Substitutions in a minibinder against a bacterial FMN reductase-like protein

The target is a bacterial NADPH-dependent FMN reductase-like domain-containing protein.

Target sequence: MSKKIVVITGSPRKNGNSLAMTKAFINAAKERGHSITVFDATSLNVDGCNACETCFKSGKACSFDDDFNSIAPAILKADTIIYTMPVYWYSIPAKIKAVIDKTFPFYLDGENVTGKGCGLICCCAEDDMSVMDGVRIPIERTAALLKWHMVGEVLITGVQNEGDIEKTDGCKQAAALAEKI

Starting binder sequence: VRIRSASRRRRNGNTIINVEFEDGTEFTIYVAPGYDDDDDDDDAVDFLYFLFDDDGDLDIEEVRAYLQ

Predicted structure:
Amino acid sequence: MSKKIVVITGSPRKNGNSLAMTKAFINAAKERGHSITVFDATSLNVDGCNACETCFKSGKACSFDDDFNSIAPAILKADTIIYTMPVYWYSIPAKIKAVIDKTFPFYLDGENVTGKGCGLICCCAEDDMSVMDGVRIPIERTAALLKWHMVGEVLITGVQNEGDIEKTDGCKQAAALAEKI
Amino acid sequence: VRIRSASRRRRNGNTIINVEFEDGTEFTIYVAPGYDDDDDDDDAVDFLYFLFDDDGDLDIEEVRAYLQ
Repeated sequence: MSKKIVVITGSPRKNGNSLAMTKAFINAAKERGHSITVFDATSLNVDGCNACETCFKSGKACSFDDDFNSIAPAILKADTIIYTMPVYWYSIPAKIKAVIDKTFPFYLDGENVTGKGCGLICCCAEDDMSVMDGVRIPIERTAALLKWHMVGEVLITGVQNEGDIEKTDGCKQAAALAEKI
Repeated sequence: VRIRSASRRRRNGNTIINVEFEDGTEFTIYVAPGYDDDDDDDDAVDFLYFLFDDDGDLDIEEVRAYLQ
């Protein structure tokens, strides 16, 4: 069955290792007949709205000009949300973390996001899987809080330079993730 | 799968590109133009091409023709 997939990218470099895996996922998902919407969190302005606390207040029209206003409707319509990023400083890169933070009000609103799939595609330079903990654990916990189910995680260590992902099975794993969504 | 249509819109300084395929599926990207790697105004189209094109099925010149 054709699904609507939202992919949120947190890599600032077009030829980065996490984006190579993202391409492999997208191509496999498209081949399976899914519709895909991609948000480049690194370029979009999610951090810029100081009035954002009122974004989900009951009964009021939101005059919000933060780019999360484009992301939120896509998340609400999506069957699956895929986050893709490198590890930055042992954690989620700031620009995509802002998007993840902005999903908290969905939990407070309660009913309109449950049952979605969630996936993670991530890489890091160190050849040590524990480096992924600062990305993996917060994403798993926020997904669980939203009543999303993890459909899979592609976690590739030991890739620092452009092209290093090709020495791994990361792109094959990313393509296989498209079968689980 | 063949392209049925493509469109480009600007909204709040961001570029939105949508490609609709003949099987009814769609591929859409949202990106701020030129901000993240110093490229020219075609950055959004190049990003779409990078992320989606496999084995030449997405013809960048065909997409560009629809966007005129």

All structures and changes in binding described here are computed predictions, and none has been checked by experiment.

1. The first trial applies I29V/Y30V/V31R to the third strand of the starting binder, the initial baseline. Binder Ile29 rests on target Val38, and binder Val31 on target Asp40. Between them, Tyr30 lies against the target's Thr37, Phe39 and Ser70 and pairs its backbone with Val38 and Asp40. With these substitutions, the binder is predicted to grip the target better, and it becomes the baseline. Val29 only grazes target Val38, while Val30 keeps the backbone pairing and the Phe39 contact. Arg31 touches target Ser43 and forms a salt bridge with Asp40, despite the like charge of target Lys14 nearby. That bridge may explain the gain, but no substitution is tested alone.

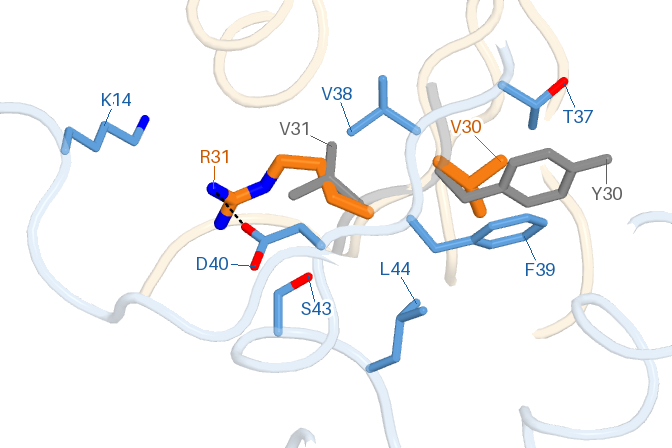
Y30V/V31R near target Phe39, Asp40 and Ser43, with old side chains in gray, new ones in orange and target residues in blue. In every panel, a dashed line is a polar contact in that particular model; a bond that most other predictions lack is treated as absent in the text.

2. A32I changes the loop just after that strand, where binder Ala32 touches target Ser43 and hydrogen bonds to it through the backbone. For this binder, A32I is predicted to hinder binding, so the baseline stays. Ile32 keeps both interactions and reaches target Leu44, but binder Asn14 loses its own contact with Leu44. The branched side chain may be crowding this corner of the interface.

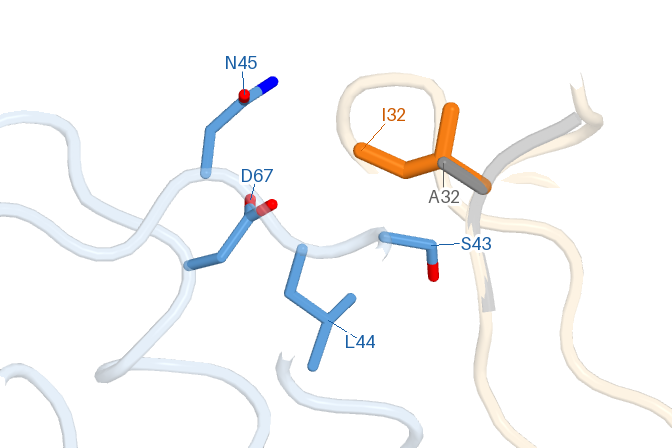
A32I beside target Ser43, Leu44, Asn45 and Asp67.

3. N12W/F21D/F52W alters three separate parts of the binder. Loop residue Asn12 grazes target Asp67, Phe21 in the second strand leans on target Lys30, and Phe52 in the first helix makes a backbone hydrogen bond to target Lys23. The set is computed to underperform the baseline by a wide margin and is dropped. Trp12 meets target Asn69 and Ser70, Asp21 forms a salt bridge with target Lys30, and Trp52 rests on the same lysine. Binder Asp54 also gains a bridge to target Lys23. However, binder Asn14 leaves target Leu44, and backbone bonds to target Ser35 and Asp40 disappear. The disturbed strand pairing plausibly costs more than the new contacts supply.

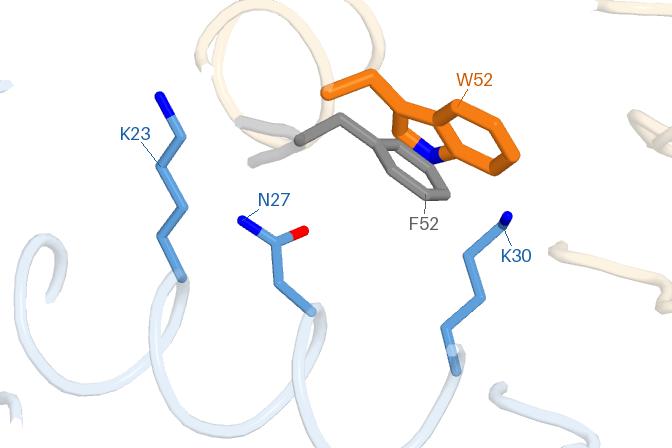
F52W with target Lys23, Asn27 and Lys30.

4. Next comes T28W/A32V/D57L. Binder Thr28, in the third strand, pairs its backbone with target Ile36 and Val38 and touches Thr37. Of the two binder loop residues, Ala32 holds target Ser43 and Asp57 has no lasting contact. With this set, the modelled grip is far worse, and the baseline stands. The binder shifts: Trp28 now pairs with target Val38 and Asp40 and lies on Phe39 and Ser70, while Val32 and Leu57 have no stable partners. Salt bridges form to target Asp65 and Lys30, but binder Asn14 loses target Leu44 and Asp67. The strand has slipped by two residues, a likely source of harm that cannot be assigned to one substitution.

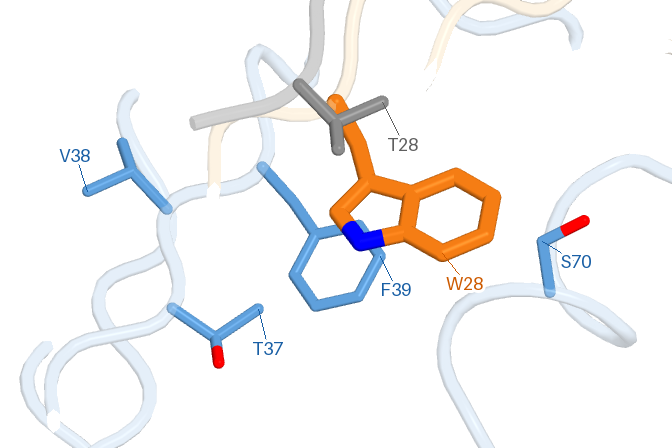
T28W near target Thr37, Val38, Phe39 and Ser70, with the old binder laid onto the new pose.

5. F52E puts an acid in the binder's first helix, where Phe52 makes a backbone hydrogen bond to target Lys23. The substitution is predicted to be roughly binding-neutral and is not carried forward. Glu52 only brushes target Lys23 and Asn27. Binder Phe50 gains contact with target Lys23, while binder Leu51 loses target Val38. These changes may cancel, and the ring at position 52 seems to contribute little in this baseline.

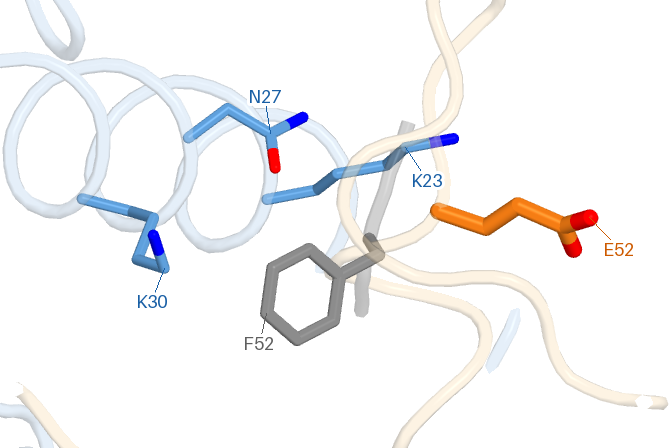
F52E alongside target Lys23, Asn27 and Lys30.

6. F27R replaces a ring in the binder's third strand that sits against target Ile26, Ile36 and Val38. The variant is predicted to underperform the baseline and is set aside. Arg27 gives up those hydrophobic contacts and lies against target Lys30. Uncovering a nonpolar patch and bringing two positive charges together probably both count against it.

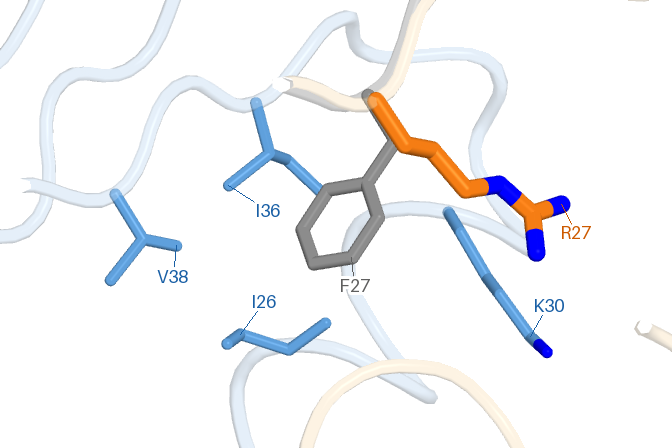
F27R among target Ile26, Lys30, Ile36 and Val38.

7. A32L returns to binder Ala32, the loop residue that touches and hydrogen bonds to target Ser43. With A32L, the binder is expected to grip the target worse, so alanine stays. Leu32 keeps the same interactions and adds none. The contacts do not explain the loss, although the similar result with isoleucine suggests that bulk is unwelcome here.

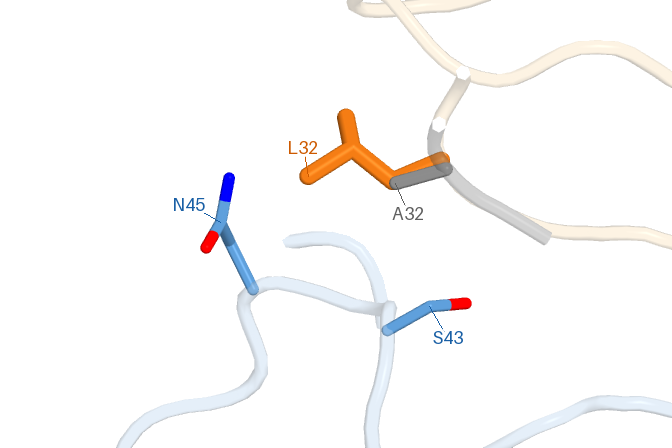
A32L next to target Ser43 and Asn45.

8. D53S changes the loop after the binder's first helix. Asp53 lies against target Lys23 and Asn27, with a salt bridge to the former and a backbone hydrogen bond to the latter. For this binder, D53S is predicted to help binding, and it joins the baseline. Ser53 makes just a backbone hydrogen bond to target Lys23, so the contacts offer no obvious reason for the gain. Perhaps a small, neutral residue lets this acidic loop settle more comfortably.

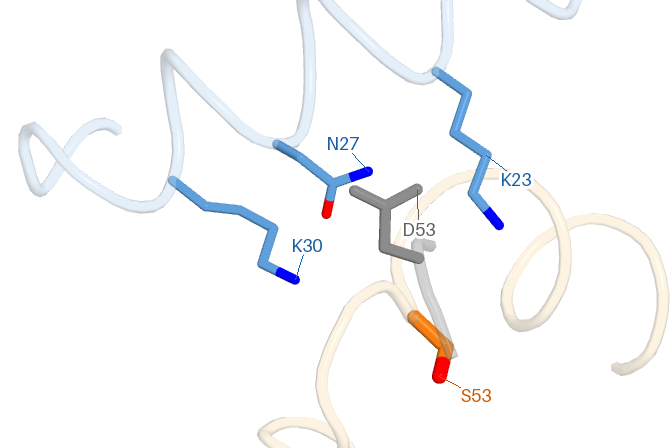
D53S near target Lys23, Asn27 and Lys30.

9. E26T/V30R/A32H spans the binder's third strand and the following loop. Glu26 makes backbone bonds to target Ser35 and Ile36, Val30 pairs with target Val38 and Asp40 and touches Phe39, and Ala32 holds target Ser43. In the prediction, the set underperforms the baseline, and it is discarded. The binder moves so that Thr26 pairs with target Ile36 and Val38, formerly the partners of binder Thr28. Arg30 reaches target Ser43, Leu44 and Asn45 and bridges to Asp67, while His32 bonds to the backbone of target Ser43. As in trial 4, bridges to target Asp65 and Lys30 appear and binder Asn14 loses its partners. Extra salt bridges apparently do not make up for a slipped strand.

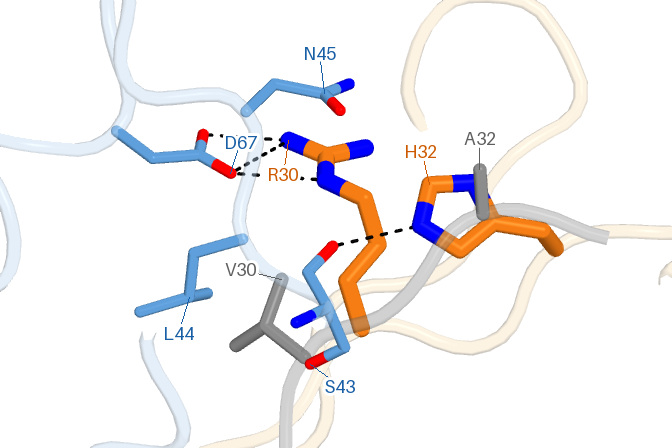
V30R/A32H near target Ser43, Leu44, Asn45 and Asp67, with the old binder laid onto the new pose.

10. F50M/S53Q/D57Y alters the binder's first helix and the loop beyond it. Phe50 touches target Lys14 and Leu19, both Phe50 and Ser53 make backbone bonds to target Lys23, and Asp57 now has a salt bridge with target Lys30. With this set, the predicted grip is worse, leaving the baseline unchanged. Met50 keeps only target Leu19, Gln53 skims target Lys23, and Tyr57 finds no steady partner. Binder Thr25 gains contact with target His34, but the losses at three target lysines probably outweigh that.

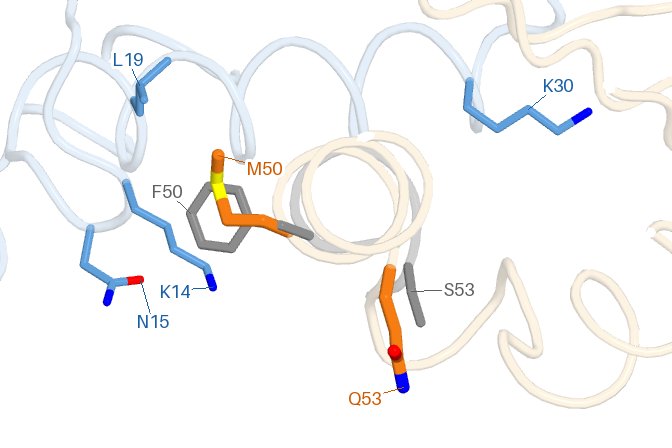
F50M/S53Q with target Lys14, Asn15, Leu19 and Lys30.

11. T25S removes a methyl group early in the binder's third strand, where Thr25 lightly touches target Ser2, Gly33, His34 and Ser35. The substitution is computed to hinder binding and is not kept. Ser25 still grazes all but Ser2, so the contacts explain little. Threonine generally favors strands more than serine does, which may matter here.

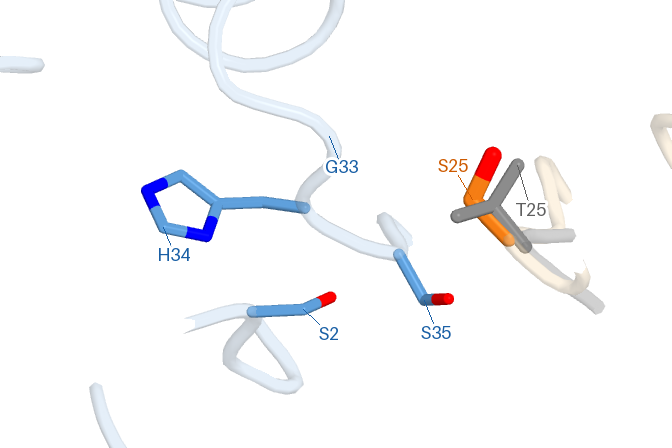
T25S beside target Ser2, Gly33, His34 and Ser35.

12. N14K changes the binder's second strand, where Asn14 rests on target Leu44 and hydrogen bonds to target Asp67. The variant is expected to underperform the baseline, so asparagine remains. Lys14 touches both partners and forms a salt bridge with Asp67, and binder Thr25 gains contact with target His34. The contacts alone would suggest a gain. One possibility is that immobilizing a lysine and stripping away its water costs more than the bridge returns.

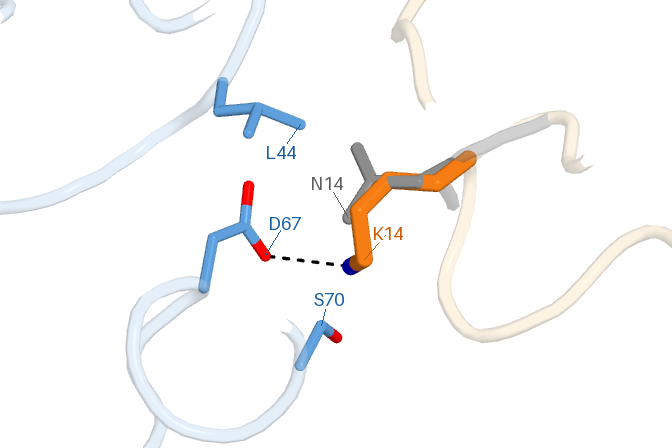
N14K with target Leu44, Asp67 and Ser70.

13. V29R/A32Y/F52V combines strand, loop and helix substitutions. Binder Val29 grazes target Val38, and binder Ala32 holds target Ser43. In the present baseline, binder Phe52 nestles against target Ile26, Lys30, Ile36 and Val38, with a backbone bond to Lys30. With this set, the binder is predicted to grip far worse, and the baseline is retained. The variant cannot be placed reliably on the target, so its contacts are unknown. A charge beside the nonpolar patch, bulk at position 32 and the missing ring could each contribute.

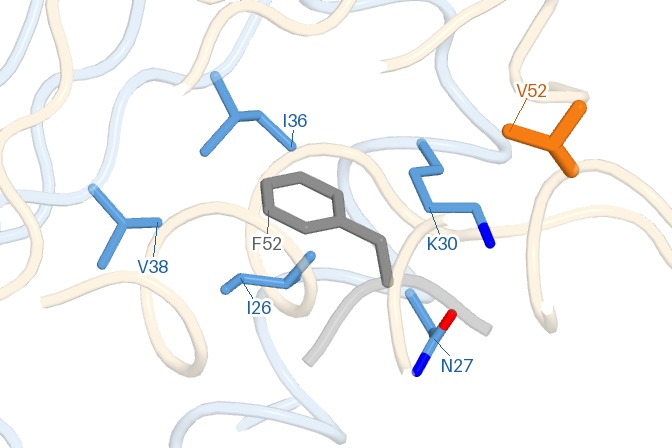
F52V near target Ile26, Lys30, Ile36 and Val38, with the variant laid onto the earlier design's pose.

14. D54T replaces binder Asp54, a loop residue that touches target Asn27 and sits near the like charge of target Glu31. For this binder, D54T is predicted to hinder binding and is left out. Thr54 makes no lasting target contact. Losing Asn27, or a change in loop shape, may outweigh any relief from repulsion.

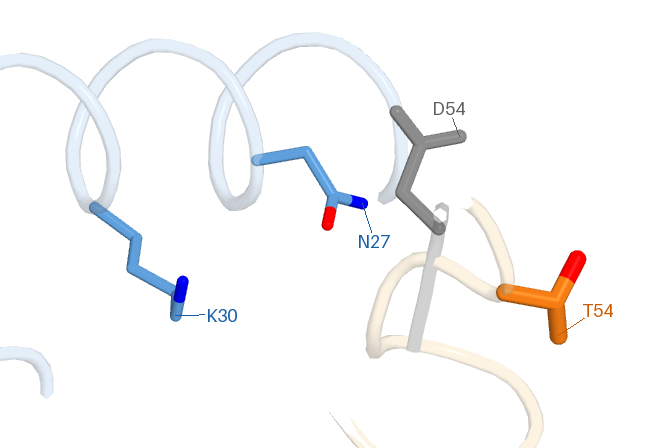
D54T near target Asn27 and Lys30.

15. A32G removes the methyl group of binder Ala32, which lies in its loop against target Ser43 and bonds to it through the backbone. The variant is computed to outperform the baseline and replaces it. Gly32 keeps the hydrogen bond, although neither it nor binder Arg31 still presses against Ser43. Given the isoleucine and leucine results, small size or backbone freedom seems to matter more here than side-chain contact.

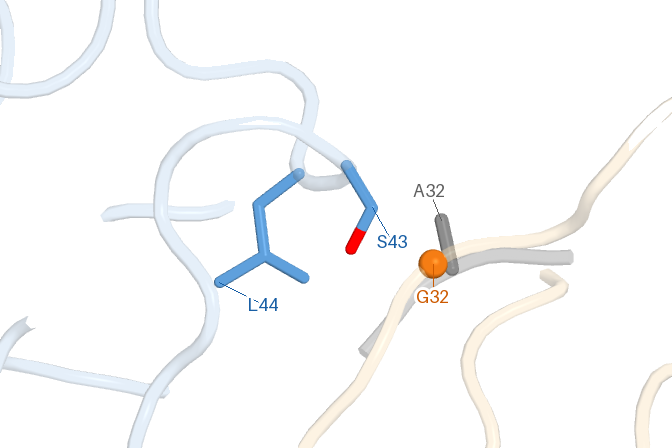
A32G beside target Ser43 and Leu44.

16. T25S is tried on the new baseline, where binder Thr25 rests against target Gly33. With T25S, the modelled grip is again worse, and threonine stays. Ser25 only brushes target Lys30, Gly33, His34 and Ser35. Binder Phe27 trades target Lys30 for Ile26 and Val38, and binder Phe21 picks up Lys30. Meanwhile, binder Leu51 loses target Lys23, and binder Phe52 loses its backbone bond to target Lys30. These mixed changes give no clear cause, but the repeated result fits a role for threonine in steadying the strand.

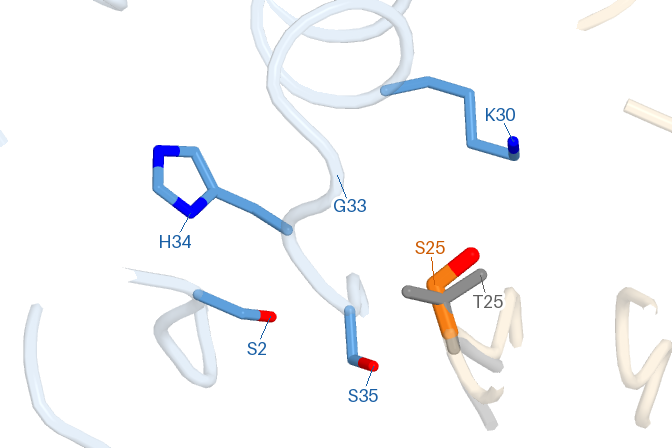
T25S with target Lys30, Gly33, His34 and Ser35.

The best design overall comes from trial 15. It carries I29V/Y30V/V31R/A32G/D53S and is predicted to bind far better than the starting binder, with a confidently modelled interface.

Final binder sequence: VRIRSASRRRRNGNTIINVEFEDGTEFTVVRGPGYDDDDDDDDAVDFLYFLFSDDGDLDIEEVRAYLQ

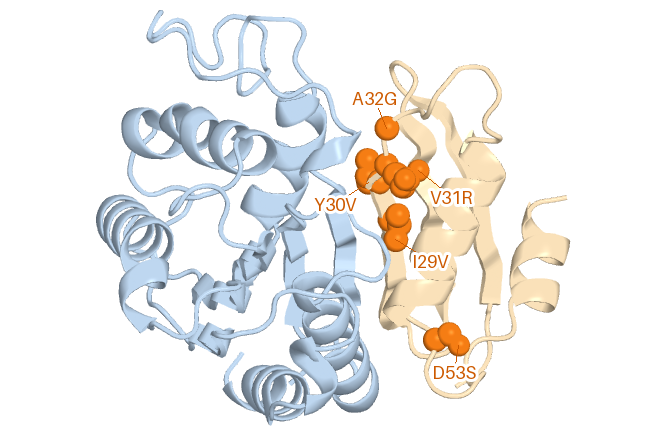
The whole final complex, with the target in pale blue, the binder in pale orange and side chains that differ from the start as orange spheres.

The predictions favor a binder whose third strand pairs with the target's strand, joining the backbones of binder Glu26, Thr28 and Val30 to target Ile36, Val38 and Asp40. At one end, binder position 25 does better with threonine than serine. At the other, position 32 does best with glycine, bonded to target Ser43. Binder Arg31 complements target Asp40, although its predicted benefit is seen only together with Val29 and Val30. Binder position 14 favors asparagine over lysine against target Leu44 and Asp67.

Beside the strand, the favored design covers the target's Ile26, Ile36 and Val38 patch with hydrophobic side chains at binder positions 27, 51 and 52, though position 52 tolerates glutamate in an earlier baseline. It also sets binder Phe50 and a small, neutral Ser53 against target Lys23, and keeps binder Asp54 and Asp57 by target Asn27 and Lys30, respectively. The predictions disfavor bulk at binder position 32, arginine at 27 and combinations that slide the strand out of register, even when they add salt bridges.